The starting design is a nanobody against a DUF2513 domain-containing protein from Leptotrichia.

Target sequence: MRLNPDLIRDILLKAELESYSILGSGDSWFDDDEKNYQKPKELSNYSDKEIEYHVKHLKEIDLLITKADYGKLIDILDLTVKGHNFVSNIKNDENWNKIKEISDNIGSSSVETLIKISDKLISELIDNQFIQHQ

Starting nanobody: QVQLVESGGGLVQAGGSLRLSCAASGFTSNFRSAHWYRQAPGKEREWVAAISKSGDSTHYADSVKGRFTISRDNAKNTVYLQMNSLKPEDTAVYYCNVDLLLGGGRFKNYWGQGTQVTVSS

In silico complex, binder last:
């Protein structure tokens, strides 16, 4: 499945604010929890399958802390330190649009590429502030 | 404010039994599944058992299956772990862990302070 940068951002931004669950494809353990599952509003425009794919990828590259999941629900507890650092760079909409534009021009949408671009953009914004205030 | 307090730990000989309790204060109607975890010295925290909100569904780690029983009493806001046929490898600090549902797929996770279980050979 192709990675969607905006879904990556939406998952991470929500994980910064609060713990939440998404519906995975695992075995059903807790019928009452799964029966009462509510997809987060911020993720309502994405399919459960697409969300699960992205969450598993973000977990694998060490951006999310998840609960050990032994049921159909996947529980996102928090961001890792690496996740917090990336989120801090992408919160601002203008910066995010710039990061996506650079990613598109390079022809790479990997999360590692998005992280590298975000770090460089922030570094350049810092340099510009330092120059302007000399 | 939500608070979880574990009790019932102690020193016991191999083959013995203990019953752990986790009493919750501050809320209960919006809890979902409850879990027991344990952490042995120098090891990562590991999952032990889980029970559904209603109490009707239970699950166990392979290492404790058939020996441990999780239960709950929602009227007392308490989750229990009955530990039978205890082995030295069960020695750990045991933690309860619960989620408070906040609506819209959101939850807040809470840990107890832990209770020590020591199983002598």
């Amino acid at each position: 499945m192709r990675l969607n940068p905006d879904l990556i951002r939406d998952i991470l931004l929500k994980a910064e604010l609060e713990s939440y669950s998404i519906l995975g494809s695992g075995d059903s353990w807790f019928d009452d929890d799964e029966k009462n599952y509510q997809k987060p509003k911020e993720l309502s425009n994405y399919s459960d399958k697409e969300i699960e794919y992205h969450v598993k990828h973000l977990k694998e590259i060490d951006l999310l802390i998840t609960k050990a999941d032994y049921g159909k629900l996947i529980d996102i507890l928090d961001l890792t330190v690496k996740g917090h650092n990336f989120v801090s760079n992408i919160k601002n909409d203008e910066n995010w649009n710039k990061i996506k534009e650079i990613s598109d021009n390079i022809g790479s949408s990997s999360v590692e590429t998005l992280i590298k671009i975000s770090d460089k953009l922030i570094s350049e914004l810092i340099d510009n502030q330092f120059i302007q205030h000399q | 404010q939500v608070q979880l307090v574990e009790s019932g730990g102690g020193l016991v000989q191999a083959g013995g039994s203990l019953r752990l309790s986790c009493a919750a204060s501050g809320f209960t109607s919006n809890f979902r599944s409850a879990h027991w975890y344990r952490q042995a010295p120098g090891k990562e925290r590991e999952w032990v058992a889980a029970i559904s909100k209603s109490g009707d569904s239970t699950h166990y780690a392979d290492s404790v299956k058939g020996r441990f029983t999780i239960s709950r009493d929602n009227a007392k806001n308490t989750v229990y772990l009955q530990m039978n046929s205890l082995k030295p490898e069960d020695t750990a600090v045991y933690y309860c862990n619960v989620d408070l549902l906040l609506g819209g797929g959101r939850f807040k996770n809470y840990w107890g302070q832990g209770t020590q279980v020591t199983v002598s050979s």

Every structure and change in binding described here comes from a computational model's assessment of predicted interfaces, not from measurement. Residues are numbered sequentially along each chain, without an antibody numbering scheme.

The nanobody's CDR3 runs alongside a target strand, with G105 and F107 hydrogen bonding backbone to backbone with target S21 and S19. Salt bridges join binder R32 to target D75, binder D99 to target K67, and binder R106 to target E18. Elsewhere, binder W47, A50 and H59 gather around a target loop carrying the aromatic residues W29 and F30.

What happens when S33->R, K53->R and G104->Y go in together?

Result: Predicted binding is stronger than for the starting design, and all three substitutions carry forward. In CDR1, S33 hydrogen bonds to target D33. The longer arginine gives up that side-chain bond but reaches target L73 and forms a salt bridge with target D75. In CDR2, the backbone bond from position 53 shifts from target D32 to D33, while Y104 in CDR3 trades glycine's backbone bond to target Q38 for contact with target K41. The new charge pair plausibly helps, though no substitution is tested alone.

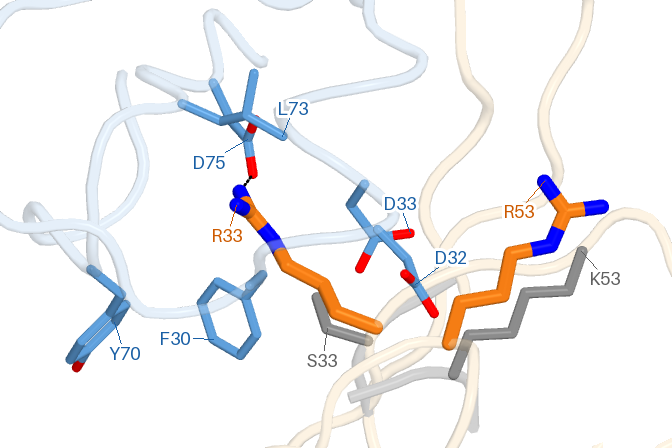
S33->R and K53->R, with old side chains in gray, new ones in orange, and target residues including F30, D33 and D75 in blue. Only one of the repeated predictions is pictured each time, with dashes for its possible hydrogen bonds; some don't hold up in repeat predictions, and the text doesn't count them.

How does the design respond to A50->S with D99->H?

Result: This candidate scores far below the best design so far. The model cannot place it reliably, so only the old contacts offer clues. A50 in CDR2 rests against target F30, and D99 in CDR3 pairs with target K67. Serine brings a polar group to an aromatic surface and histidine removes a negative charge, either of which could be costly.

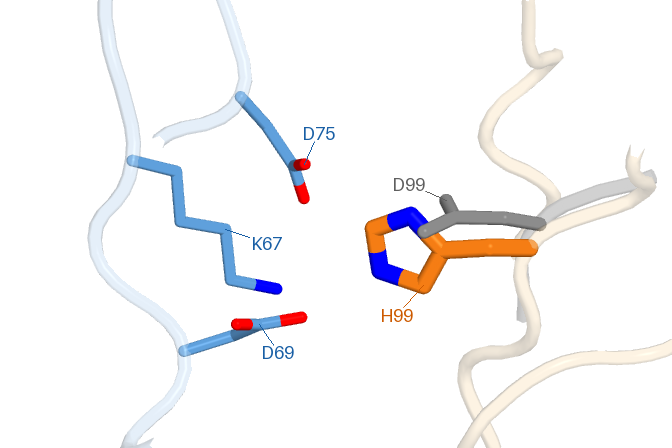
D99->H beside target K67, D69 and D75.

What about H59->R and Y104->D?

Result: The pair comes out behind in the prediction. In CDR2, arginine still touches target W29 but loses histidine's hydrogen bond to that residue's backbone. D104 makes hydrogen bonds with target Q38 and K41, yet it also puts a negative charge near target E42. The lost bond or the repulsion may outweigh the additions.

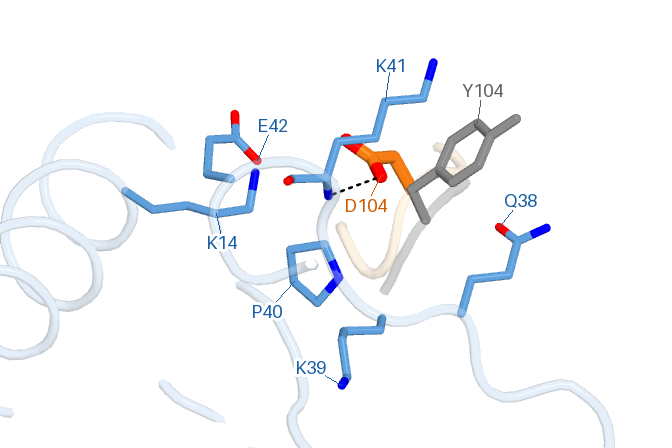
Y104->D among target residues including Q38, P40, K41 and E42.

Where does F107->L land on its own?

Result: It ranks lower than the best design so far. Leucine preserves this CDR3 position's backbone bond to target S19 and its contact with target Y20 and D75, but no longer reaches target L77. Binder R32 also loses its hydrogen bond to target S21. The broad phenylalanine ring probably covers these strands better than a smaller, branched side chain.

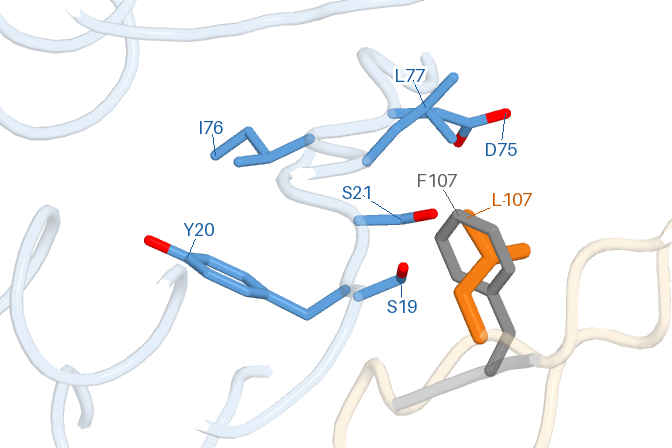
F107->L against target S19, Y20, S21, D75, I76 and L77.

What do R53->N, S57->V and Y104->S do as a group?

Result: Predicted binding is much weaker, and no dependable binding arrangement emerges. Beforehand, R53 bonds through its backbone to target D33, S57 in CDR2 only grazes target W29, and Y104 lies against target K41. Losing a positive charge near an acidic patch could matter, as could losing the tyrosine ring, but the cause remains unresolved.

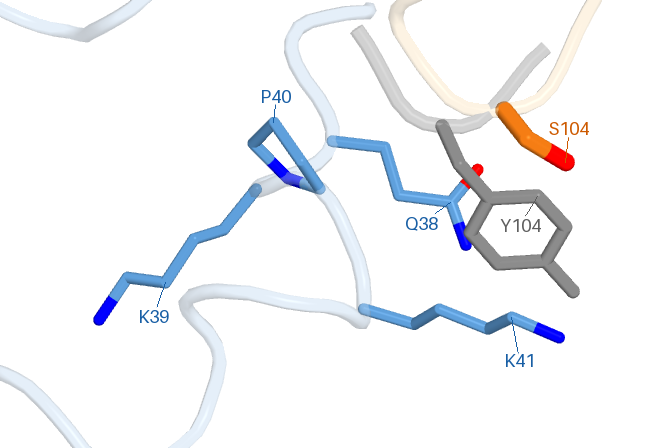
Y104->S near target Q38, K39, P40 and K41.

How do the CDR3 substitutions R106->P and F107->M fare?

Result: The candidate is far inferior by the score, with its position on the target uncertain. R106 had supplied the salt bridge to target E18, and F107 the ring over target Y20 and L77. Proline removes the charge and constrains the backbone just where it pairs with the target, while methionine replaces a flat ring with a flexible chain. Both could unsettle the loop.

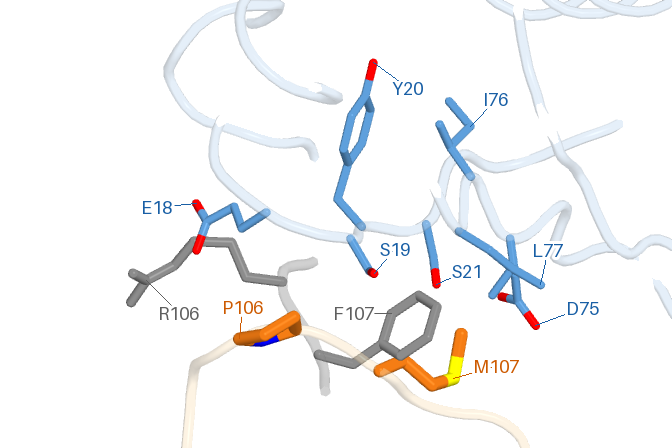
R106->P and F107->M with target residues including E18, S19, Y20 and L77.

What comes of I51->V together with N109->S?

Result: This candidate comes out ahead in the prediction and becomes the best design so far. Position 51 in CDR2 hardly meets target F30 with either side chain, and shortening position 109 in CDR3 gives up most of its contact with target L77. Elsewhere, binder H59 settles against target F30 and binder R32 against target D33, while other contacts disappear. A subtle repositioning is possible, but the contacts do not clearly explain the gain.

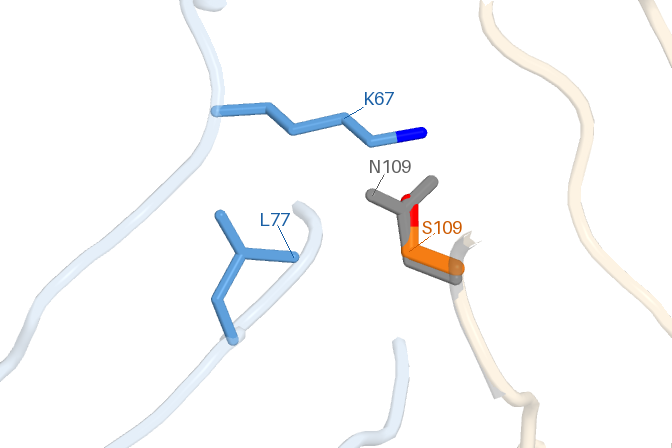
N109->S near target K67 and L77.

What is the effect of A50->Y and D99->E?

Result: The pair ranks far lower, and the model finds no convincing way to seat it. Tyrosine adds considerable bulk where alanine fits against target F30. Glutamate keeps the charge that aspartate offers target K67 but extends it by a carbon. Crowding, a misplaced charge or both may be responsible.

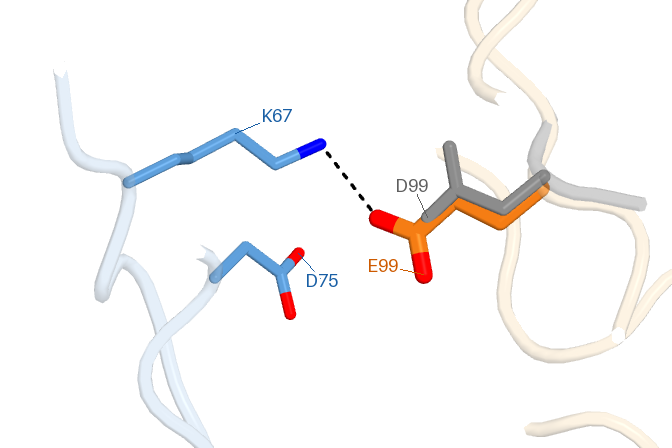
D99->E with target K67 and D75.

And if D99->E is paired with S52->H instead?

Result: Predicted binding is again much weaker, with no trustworthy structure. S52 in CDR2 sits at the fringe of target F30 and D32, where a histidine ring may not fit. The recurrence of glutamate raises the suspicion that the salt bridge to target K67 needs aspartate's length, although neither candidate isolates it.

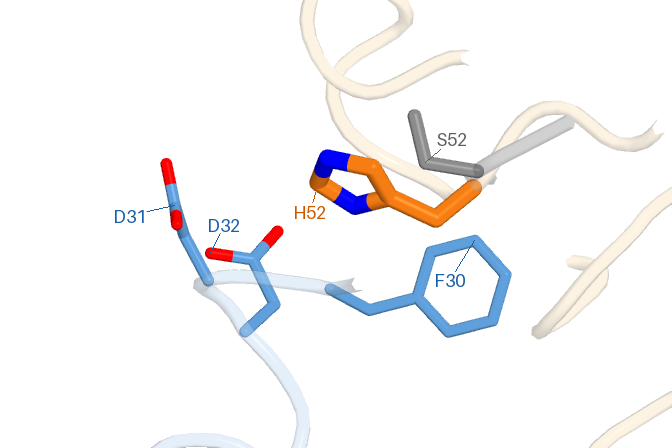
S52->H next to target F30, D31 and D32.

How does a candidate with R32->Y, Y104->S and R106->G compare?

Result: It falls far behind the best design so far in the prediction. In CDR1, tyrosine keeps contact with target D33 but forfeits arginine's salt bridge to target D75 and hydrogen bond to target S21. G106 loses the salt bridge to target E18. S104 leaves target Q38 and K41 and hydrogen bonds to that same glutamate, probably a poor exchange for the missing charge pairs.

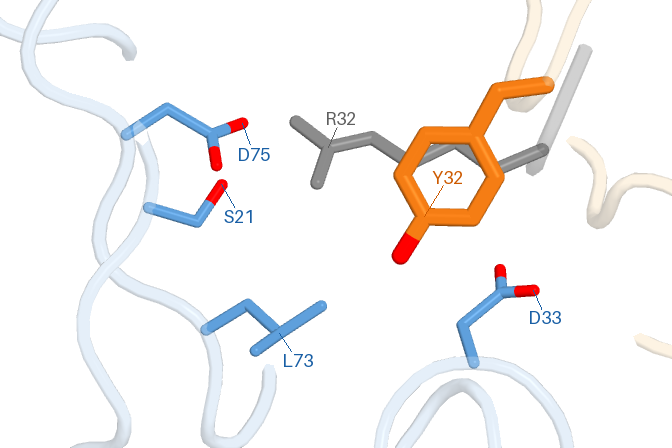
R32->Y among target S21, D33, L73 and D75.

What follows from combining S54->N, G105->K and S109->M?

Result: The combination is far inferior by the score, and the model is unsure where it sits. Before the change, S54 in CDR2 bonds through its backbone to target D32, G105 in CDR3 pairs with the backbones of target S21 and Q38, and S109 makes little contact. A long lysine may crowd the spot that glycine occupies between those two target segments, though the other substitutions could share the blame.

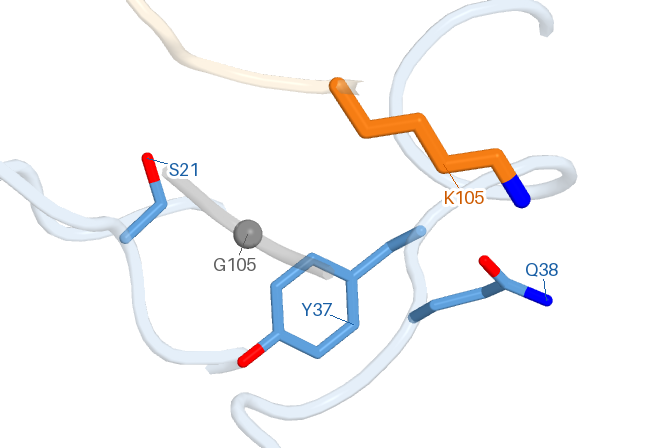
G105->K, laid onto the earlier design's pose, with target S21, Y37 and Q38.

What does H35->D do alone?

Result: It scores above the best design so far and is kept. Histidine at this CDR1 position only brushes target K67, whereas aspartate hydrogen bonds to target Y70. Nearby, binder R33 leaves target L73, gaining its own hydrogen bond to target Y70 and a salt bridge to target D33. A small acidic side chain appears to help organize this polar cluster, perhaps by offsetting the positive charges of binder R33 and target K67.

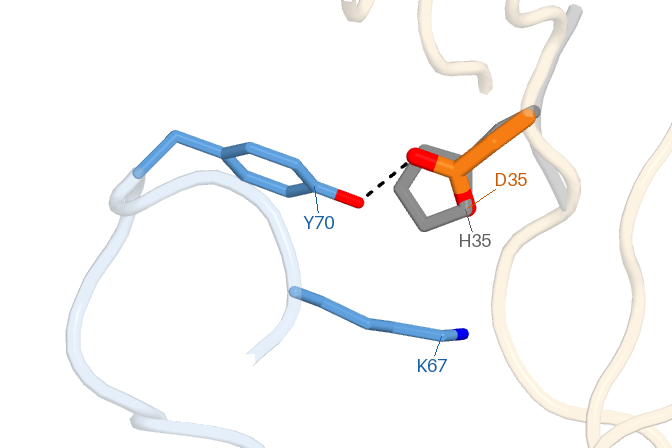
H35->D beside target K67 and Y70.

How about G105->Y in CDR3?

Result: Predicted binding is weaker. Tyrosine adds contact with target K14, Y37, K39 and P40 and retains the backbone bond to target S21. However, the backbone bond to target Q38 passes to binder Y104, which slips off target K41, and binder R33 loses its salt bridge to target D33. Making room for a large side chain seems to cost more than the added surface repays.

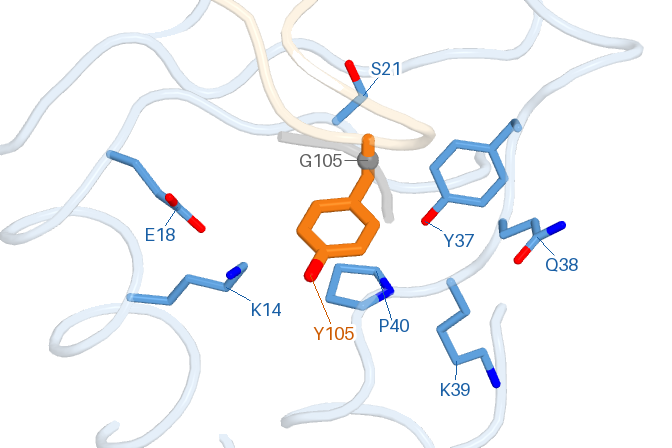
G105->Y among target residues including K14, S21, Y37, Q38 and P40.

Where do S52->E and S109->N leave the design?

Result: This candidate scores far below the best design so far. Glutamate lies against target F30, as serine does by this stage, but brings a negative charge close to target D32. Asparagine restores contact with target L77 while undoing half of an earlier favorable pair. Binder R33 also loses its salt bridge to target D33. A larger, acidic side chain beside an acidic loop is a plausible cause, but it is not tested separately.

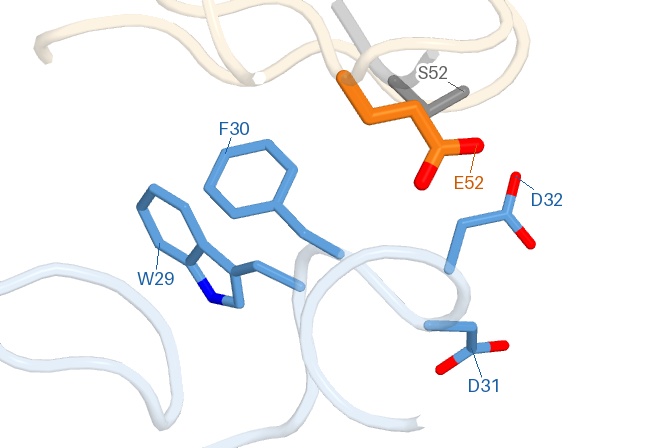
S52->E next to target W29, F30, D31 and D32.

What happens with D99->G and Y104->H?

Result: The pair ranks far lower. Glycine gives up the salt bridge to target K67, and histidine exchanges tyrosine's contact with target Q38 and K41 for a hydrogen bond to Q38. Binder D35 takes over the pairing with target K67, while binder R33 loses its salt bridge to target D33 and binder W47 comes away from target W29. The replacement charge pair apparently cannot make up for these losses.

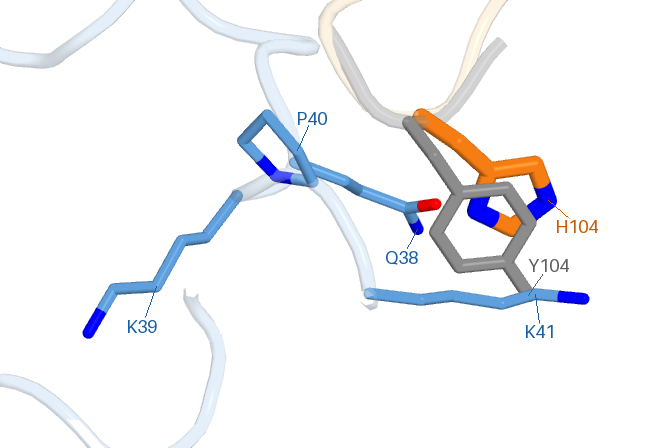
Y104->H near target Q38, K39, P40 and K41.

The best design overall is the candidate that adds H35->D to the retained S33->R, K53->R, G104->Y, I51->V and N109->S. Its predicted binding is much stronger than that of the starting design, and the model is confident in its interface.

Final nanobody: QVQLVESGGGLVQAGGSLRLSCAASGFTSNFRRADWYRQAPGKEREWVAAVSRSGDSTHYADSVKGRFTISRDNAKNTVYLQMNSLKPEDTAVYYCNVDLLLGYGRFKSYWGQGTQVTVSS

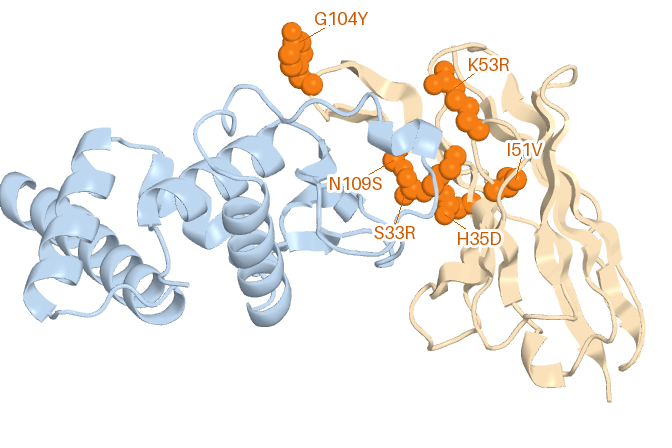
The whole final complex, with the target in pale blue, the binder in pale orange, and side chains that differ from the start as orange spheres.

Against this target, the predictions favor a binder with well-placed complementary charges. That means arginines at binder positions 32 and 33 for target D75 and D33, arginine at 106 for target E18, aspartate at 99 for target K67, and aspartate at 35 to hydrogen bond with target Y70. In CDR3, they favor glycine at 105 for close backbone pairing, phenylalanine at 107 to cover target Y20 and L77, and, less certainly, tyrosine at 104 against target Q38 and K41. Around target W29 and F30, the favored arrangement keeps binder W47 and H59 alongside small residues at 50 and 52.

The predictions argue against bulk at binder position 105 and against losing the ring at 107. They also disfavor removing the arginines at 32 and 106, enlarging 50 or 52, placing acidic side chains beside target D32 or E42, and replacing binder D99 even with glutamate, although these warnings all rest on candidates with several substitutions at once.